Nanobody variants against an Actinomadura Asp23/Gls24 family protein

The starting design was a 115-residue nanobody whose three CDR loops sat against a helix and neighbouring loops of an Asp23/Gls24 family envelope stress response protein from Actinomadura. All structures and effects on binding were computed, and none was measured experimentally.

Target sequence, possibly a single domain of the protein: MTGPAHADEAERIAEAALACPDVPALTAGPHARIVTYRVGLPLPGVAVHPDRIEVGIVARRARPFAETAEDVRRRLRPLARDLPIDIMIGDVE

Starting nanobody: QLQLVESGGGLVQAGGSMRLSCAASRNLGKDLVGWHRQAPGKQRELVAKIIVGETNYADSVKGRFTISRDNTKNTVYLQMNSLKVEDTAVYYCAAFDISTLERYWGQGTQVTVSS

Backbone model:
């Protein structure tokens, strides 16, 4: 058994965030705290908490960062159950 | 650790077509792969990216360029049609490893579109 259901959930969330047009990468944040622990290696860039889902992104300067964050939040909504989704923009390009 | 090698660049006349290849030294899995380009005196810009079958393109190339992936060959392609002189640039392949958050770059391949 490779890991709990949250590990698979976090991977799907990471892929969906990276599919957004202006998100070229994810980040674990300045203190490397946005991480999902699983059997084997941690998955950085996504943290699934009991009360929220946290995703660290790198955003392109192509448009306002709030619009990028909202697009990410919208794409992630069906993957995140009823939990709030916190988007951290940890770097820009 | 991950090596990316671009090929397929060269000289082509405007209106022509060219296909770039990006060969990876290992299975890319579900990693994000993108093509970037840099013209002389300009910043490197994302042209196309692909992850888990989803694709995105810069507005300047939509409808003319197509990114695709062949995981059996560890290779990502950029098909470039209806080329314009302004597409002249060095084209770089990049992969983003979602497990480590590391990004890897190839050496680049020159594309020159003559009028």
């Amino acid at each position: 058994m490779t890991g709990p259901a949250h590990a698979d959930e976090a991977e799907r969330i990471a892929e969906a965030a990276l599919a957004c047009p202006d998100v070229p990468a994810l980040t674990a944040g300045p203190h490397a705290r946005i991480v999902t622990y699983r059997v084997g290696l941690p998955l950085p860039g996504v943290a699934v908490h009991p009360d929220r889902i946290e995703v660290g992104i790198v955003a392109r300067r192509a448009r306002p960062f709030a619009e990028t964050a909202e697009d990410v939040r919208r794409r992630l909504r069906p993957l995140a159950r009823d939990l709030p989704i916190d988007i951290m923009i940890g770097d820009v390009e | 650790q991950l090596q990316l090698v671009e090929s397929g660049g060269g000289l082509v006349q405007a209106g022509g077509s060219m296909r770039l290849s990006c060969a990876a030294s290992r299975n890319l899995g579900k990693d994000l792969v993108g093509w970037h380009r840099q013209a002389p005196g300009k910043q490197r810009e994302l042209v196309a990216k692909i992850i888990v079958g989803e694709t995105n393109y810069a507005d300047s190339v939509k409808g003319r360029f197509t990114i695709s992936r062949d995981n059996t060959k560890n290779t990502v392609y950029l098909q470039m049609n209806s080329l314009k002189v302004e597409d002249t640039a060095v084209y770089y392949c990049a992969a983003f490893d979602i497990s480590t958050l590391e990004r890897y770059w190839g050496q680049g391949t020159q594309v020159t579109v003559s009028s």

Numbering is sequential along each chain and follows no antibody scheme. In CDR1, Lys30 formed a salt bridge with target Glu15. In CDR2, Lys49 hydrogen-bonded to the target backbone where the helix ends, Ile51 and Val52 lay along the helix, Glu54 paired with target Arg75, and Asn56 touched target Pro21. In CDR3, Phe96, Ile98 and Leu101 covered a patch including target Leu18, Leu26 and Pro44, while Arg103 reached target Pro24 and Glu93. Each variant was made from, and compared with, the best design so far, called the parent.

The first variant changed Ile98 to Phe and Arg103 to Tyr, and computed binding went down sharply. In the parent, Ile98 rested on target Leu18, while Arg103 hydrogen-bonded to the backbone of target Pro24 and formed a salt bridge with target Glu93. The variant could not be placed reliably. Losing the positive charge may have mattered, as may the extra bulk at 98.

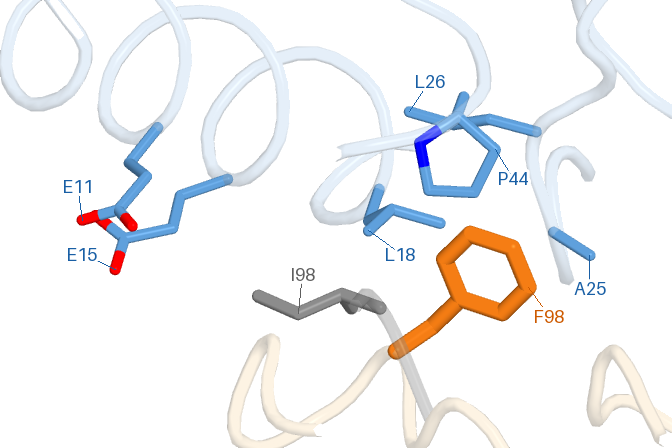
Ile98 to Phe near target Glu15, Leu18 and Leu26, with the old side chain gray, the new one orange and target residues blue. Throughout, dashed lines are the polar contacts of just the one model drawn; the description keeps to bonds found in a majority of the models.

Val52 to Ile with Phe96 to Tyr was predicted to impair binding. Ile52 still touched target Glu15. Tyr96 stayed on target Leu18 and Ala25 but traded packing against target Leu26 for a hydrogen bond to its backbone. Elsewhere, Ser99 gained a hydrogen bond to target Arg38 and Arg103 lost its bond to target Pro24. A hydroxyl may have suited this nonpolar patch poorly, though neither replacement was tested alone.

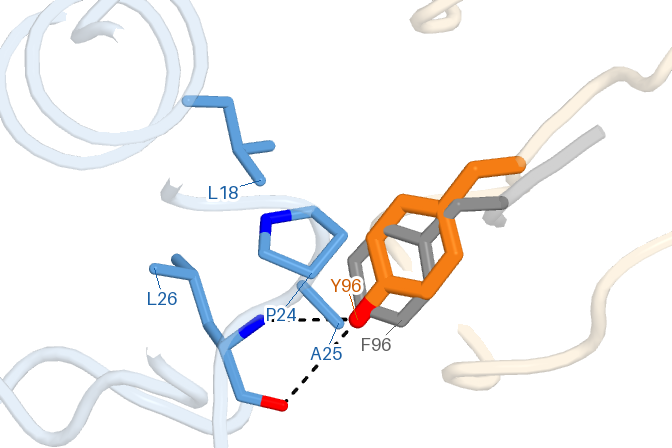
Phe96 to Tyr beside target Leu18, Pro24, Ala25 and Leu26.

Asn56 to Ile and Arg103 to Phe together gave a large predicted loss. Asn56 had touched target Pro21, and there was no dependable pose to show what Ile did there. Phe can make neither the salt bridge nor the hydrogen bond of Arg103, which was a plausible cause.

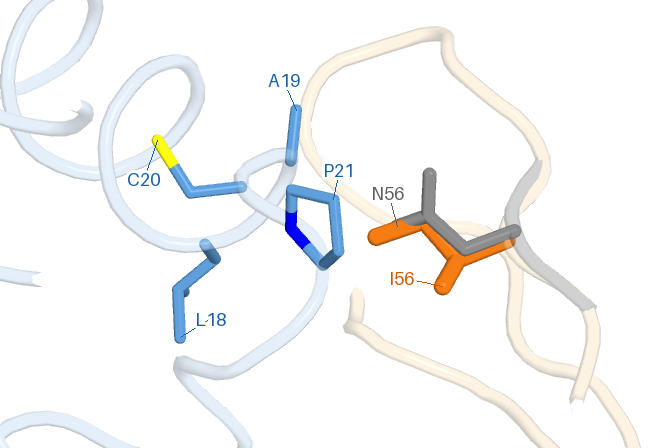
Asn56 to Ile, laid onto the parent's pose near target Ala19, Cys20 and Pro21.

With Gly53 to Asp and Glu54 to Val in CDR2, computed binding went up greatly. Position 53 had no steady target contact before or after. Val54 kept the packing against target Ala19 and gave up the salt bridge to target Arg75, so that charge pair was apparently dispensable. A small nonpolar group may cost less to bury against alanine than a carboxylate does, although Asp53 could also have influenced the loop. This variant became the parent.

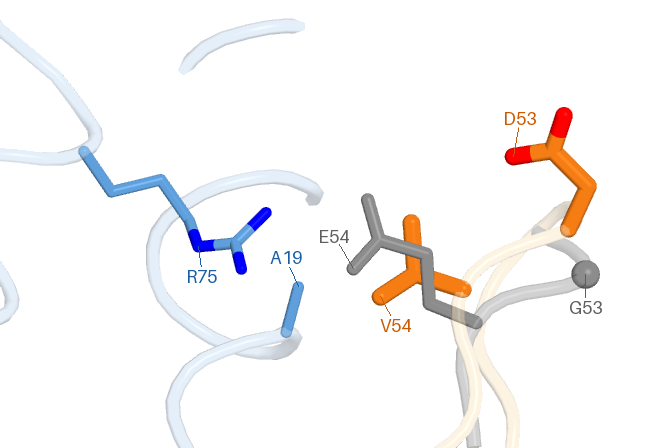
Glu54 to Val and Gly53 to Asp, with target Ala19 and Arg75.

Phe96 to Ser and Leu101 to Ser were predicted to impair binding severely. Phe96 had covered target Leu18, Ala25 and Leu26, and Leu101 had covered target Leu26, Thr27 and Pro44. No trustworthy complex emerged, probably because two small polar side chains left much of this surface uncovered.

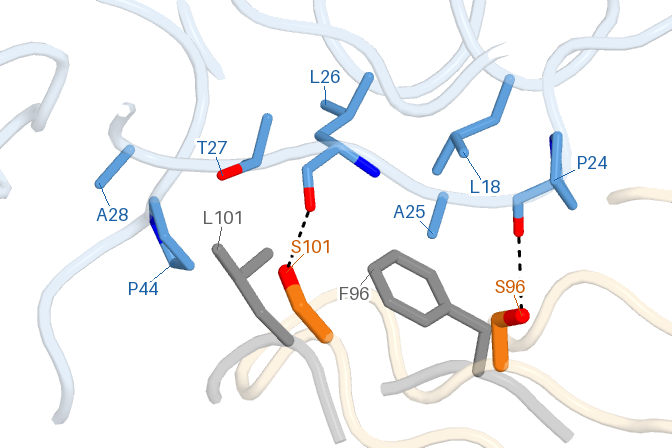
Leu101 to Ser and Phe96 to Ser, facing target Leu18, Ala25, Leu26 and Pro44.

Asn56 to Met with Arg103 to Ile sent computed binding far down. The pose was uncertain, so the fit of Met against target Pro21 could not be judged. Ile is shorter than Arg and uncharged, and the loss of a partner for target Glu93 was again a likely contributor.

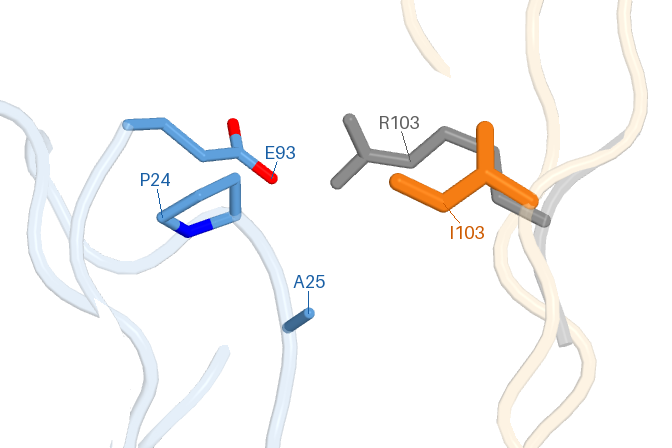
Arg103 to Ile, laid onto the parent's pose beside target Pro24, Ala25 and Glu93.

Ile51 to Leu and Leu101 to Ile produced a large predicted loss. Ile51 had lain across target Glu15, Leu18 and Ala19, and Leu101 against target Leu26, Thr27 and Pro44. The variant had no reliable placement. Both replacements kept size and hydrophobicity and only moved a branch, suggesting that shape mattered at one or both sites.

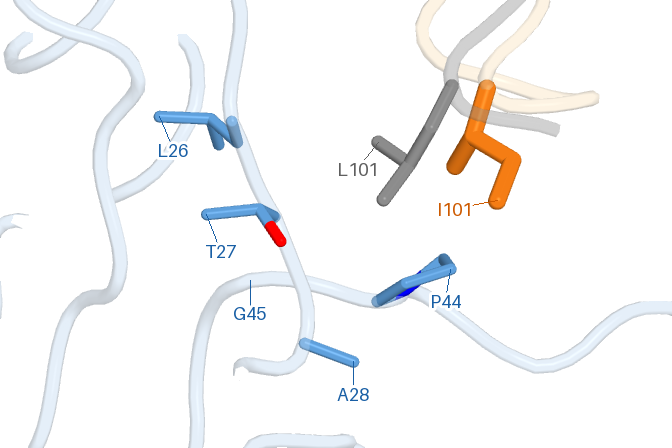
Leu101 to Ile near target Leu26, Thr27, Ala28 and Pro44.

In CDR1, Leu28 to Ile and Gly29 to Ser were predicted to improve binding. Neither position held a steady target contact in either design, although Ser99 in CDR3 gained a hydrogen bond to target Arg38. Contacts at the replaced sites did not explain the result. Both replacements were carried forward.

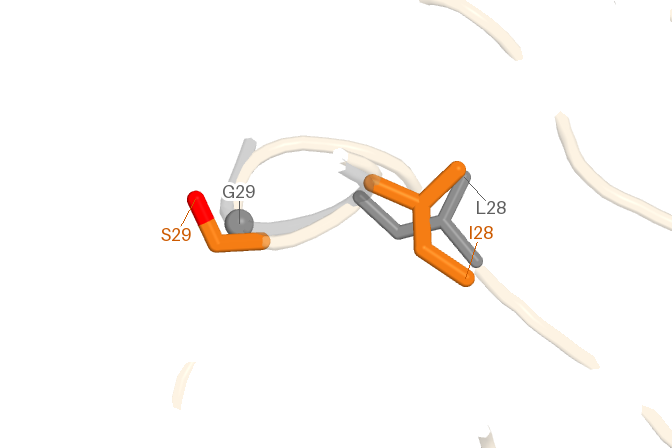
Leu28 to Ile and Gly29 to Ser, with no target residue close enough to draw.

After Lys49 to Ile and Phe96 to Tyr, computed binding went down steeply. Lys49 had donated hydrogen bonds to the backbone of target Leu18, Cys20 and Val23. An ammonium group suits the exposed carbonyls at the end of a helix, and Ile offers them nothing. The pose was unresolved, and Tyr96 may have shared responsibility.

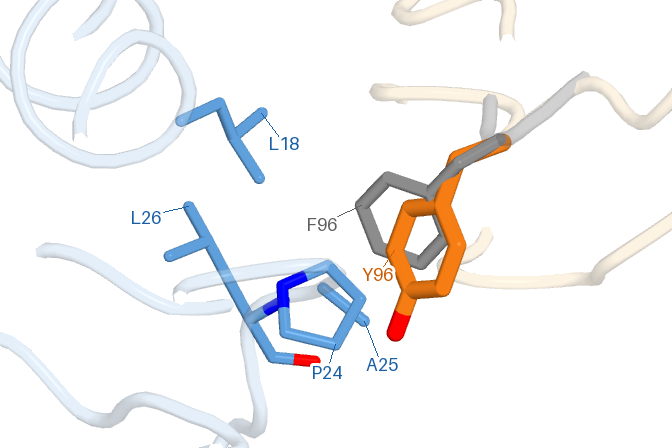
Phe96 to Tyr, laid onto the parent's pose near target Leu18, Ala25 and Leu26.

The pairing of Leu32 to Asn with Ser99 to Met was predicted to impair binding greatly. In the parent, Leu32 of CDR1 sat against target Leu18 and Pro24, and Ser99 bonded to target Arg38. No firm pose was obtained. Asn would put a polar amide against nonpolar side chains and Met lacks the hydroxyl, so either could have contributed.

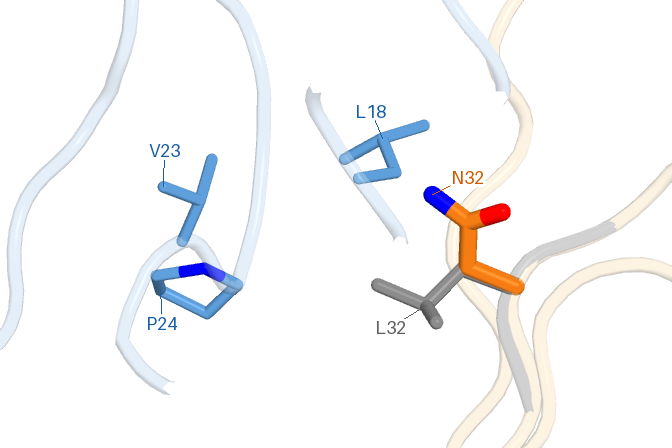
Leu32 to Asn, laid onto the parent's pose beside target Leu18, Val23 and Pro24.

Ser99 to Phe and Arg103 to Thr brought a large predicted loss. The replacements removed the groups that had bonded to target Arg38, Pro24 and Glu93, and the model was too uncertain to show new contacts. Thr was probably too short to stand in for Arg, but this variant could not separate the two effects.

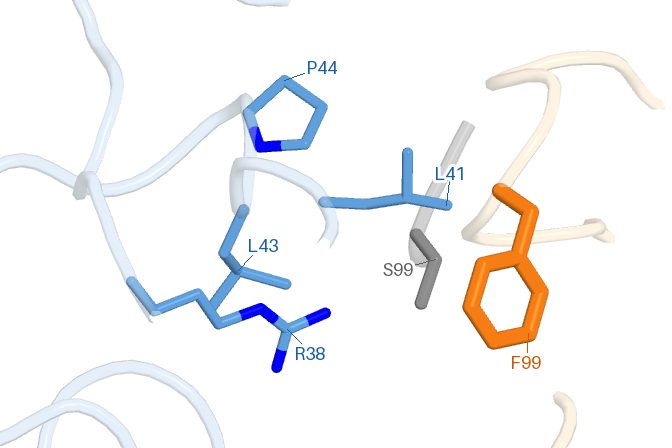
Ser99 to Phe, laid onto the parent's pose near target Arg38, Leu41, Leu43 and Pro44.

Val54 to Trp with Phe96 to Val drove computed binding down heavily. A bulky ring replaced the small contact on target Ala19, while the ring spanning target Leu18, Ala25 and Leu26 was removed. Crowding at one site and a gap at the other were both possible, with no reliable structure to decide between them.

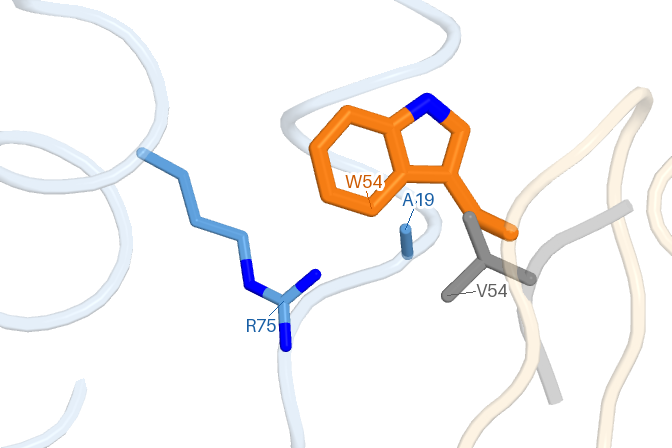
Val54 to Trp beside target Ala19 and Arg75.

Val52 to Tyr and Leu101 to Ile were predicted to impair binding strongly. The parent's contacts, from Val52 to target Glu15 and from Leu101 to target Leu26, Thr27 and Pro44, gave way to an uncertain pose. Ile101 had now appeared in two large predicted losses, which cast suspicion on it without clearing Tyr52.

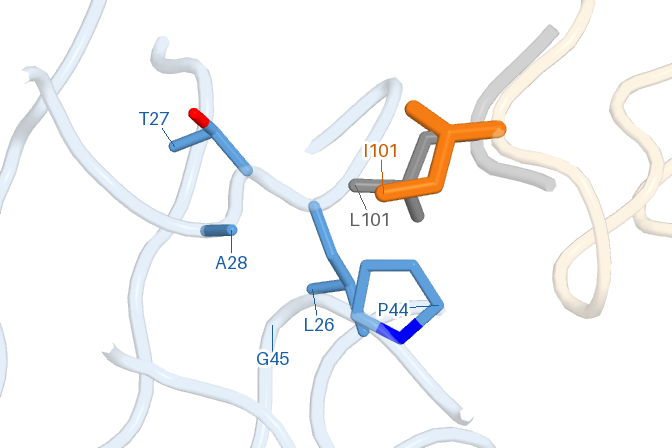
Leu101 to Ile with target Leu26, Thr27, Pro44 and Gly45.

Asn56 to Leu and Ser99 to Phe brought a large predicted gain. Leu56 kept the contact with target Pro21, now setting hydrocarbon against the proline ring. Phe99 exchanged the hydrogen bond to target Arg38 for packing against target Glu11 and Leu43. Ile98 shifted from target Leu18 to Leu43, and Arg103 lost its backbone hydrogen bond but kept its salt bridge. Better nonpolar coverage at either site could explain the gain, and the earlier loss with Phe99 now pointed more toward Thr103. This variant became the parent.

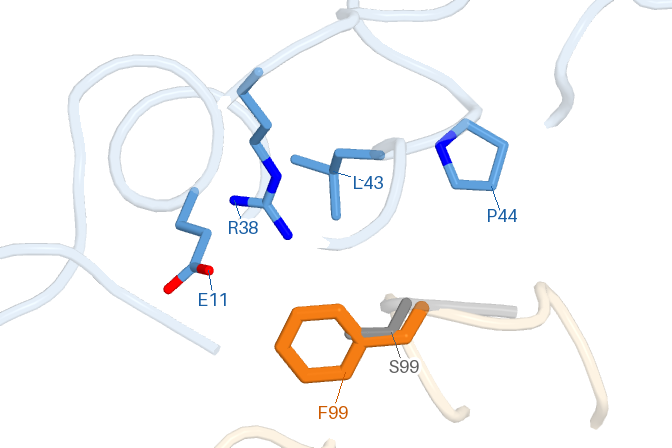
Ser99 to Phe among target Glu11, Arg38, Leu43 and Pro44.

With Leu56 to Trp and Arg103 to Ser, computed binding went far down. Trp56 still lay on target Pro21, but Ser103 made no lasting contact where Arg had touched target Ala25 and paired with target Glu93. This fitted a need for the salt bridge, though Trp may have carried its own cost.

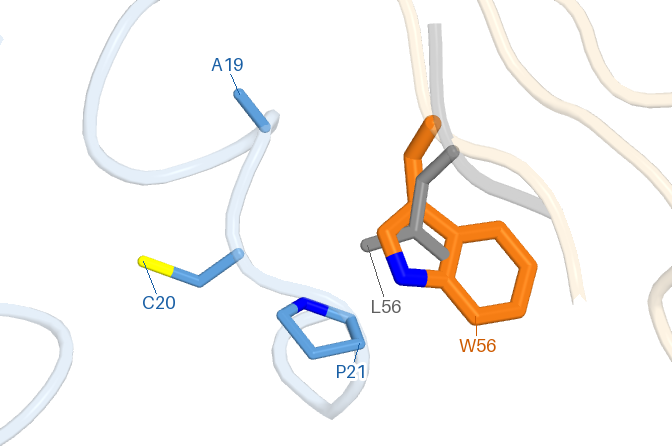
Leu56 to Trp near target Ala19, Cys20 and Pro21.

Ile51 to Val plus Leu101 to Tyr was predicted to impair binding severely. Ile51 had contacted target Glu15 and Ala19, and Leu101 had fitted among target Leu26, Thr27, Ala28 and Pro44. The complex could not be modelled with confidence. Val may have been too short for its site, or Tyr too large for the other.

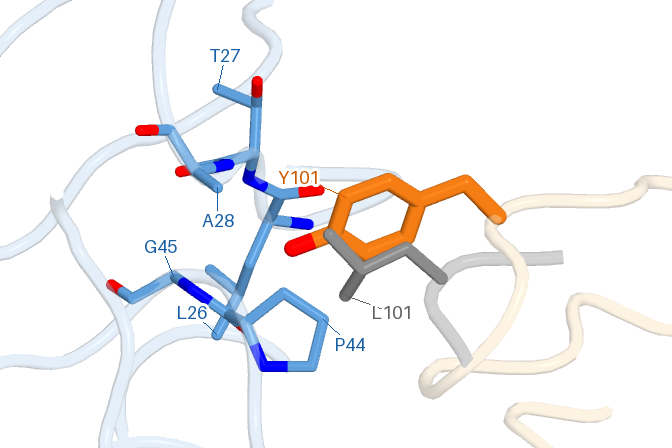
Leu101 to Tyr beside target Leu26, Thr27, Ala28 and Pro44.

Val52 to Gly and Asp97 to Ser left computed binding about level. Gly52 lost the contact with target Glu15, position 97 had no steady contact either way, and Ile98 gained packing against target Glu11 and Ala14. Either the Val52 contact was worth little or other changes offset it. The parent was kept.

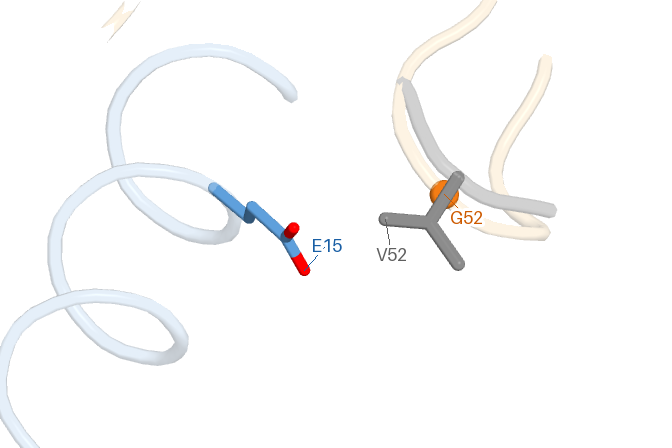
Val52 to Gly next to target Glu15.

Lys49 to Thr with Val54 to Asp resulted in a large predicted loss. Thr probably could not reach the target carbonyls that Lys had bridged, and Asp returned a charge to the site facing target Ala19. Both readings agreed with earlier variants, but no dependable pose was available to check them.

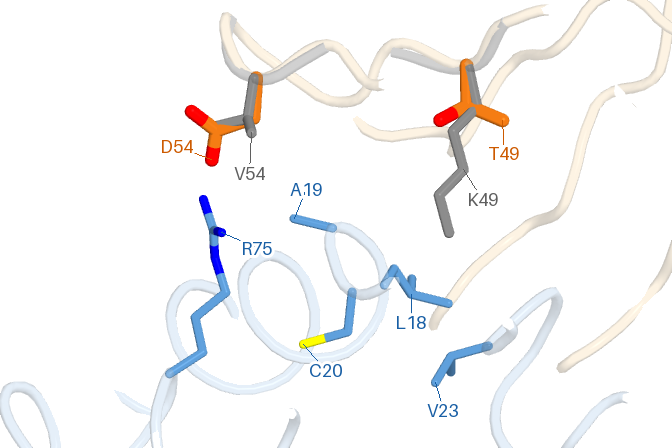
Lys49 to Thr and Val54 to Asp, laid onto the parent's pose near target Leu18, Ala19, Cys20, Val23 and Arg75.

Ser29 to Gly and Val52 to Gly made no appreciable difference to computed binding. Position 29 still had no steady target contact, and position 52 again lost its contact with target Glu15, this time with no gain elsewhere. Neither side chain seemed to contribute much, and the parent was retained.

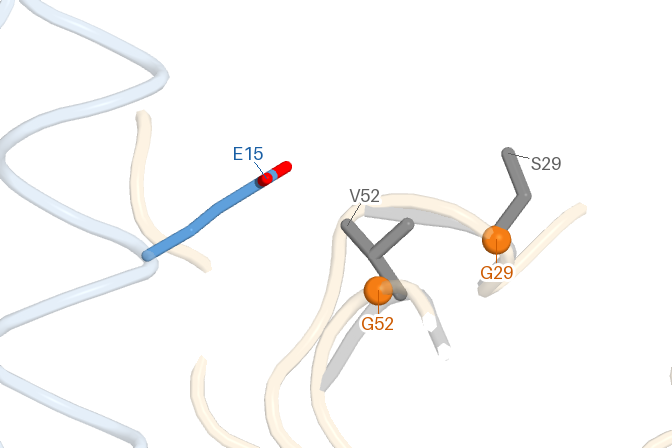
Val52 to Gly and Ser29 to Gly, with target Glu15.

The best design overall carried Leu28 to Ile, Gly29 to Ser, Gly53 to Asp, Glu54 to Val, Asn56 to Leu and Ser99 to Phe. It showed a large predicted gain over the start, and its interface was modelled with confidence.

Final nanobody: QLQLVESGGGLVQAGGSMRLSCAASRNISKDLVGWHRQAPGKQRELVAKIIVDVTLYADSVKGRFTISRDNTKNTVYLQMNSLKVEDTAVYYCAAFDIFTLERYWGQGTQVTVSS

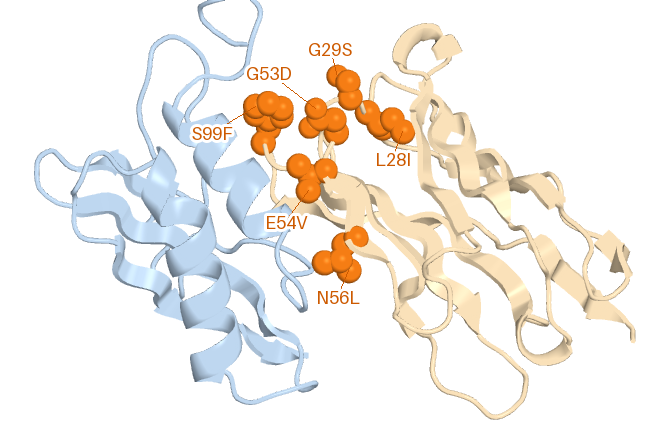
The whole final complex, with the target pale blue, the binder pale orange and side chains that differ from the start as orange spheres.

Against this target, the predictions favored a broad nonpolar surface with two positively charged anchors: Lys49 on the backbone of target Leu18, Cys20 and Val23, and Arg103 opposite target Glu93. Every variant that replaced either had a large predicted loss. They also favored keeping Leu32, Ile51, Phe96 and Leu101 over the target helix and the loops around target Leu26 and Pro44. The large predicted gains came with a small nonpolar Val54 on target Ala19, accompanied by Asp53, and with Leu56 on target Pro21 alongside an aromatic Phe99 on target Glu11 and Leu43. Positions 29, 52 and 97 tolerated smaller residues.

The predictions argued against neutral residues at 49 or 103, acidic or very bulky ones at 54, and small polar ones at 32, 96 or 101. Even close substitutes such as Leu or Val at 51, Tyr at 96 and Ile at 101 appeared only in variants with lower computed binding. Because the replacements always came in pairs, these preferences remain inferences, best supported where a pattern recurred with different partners.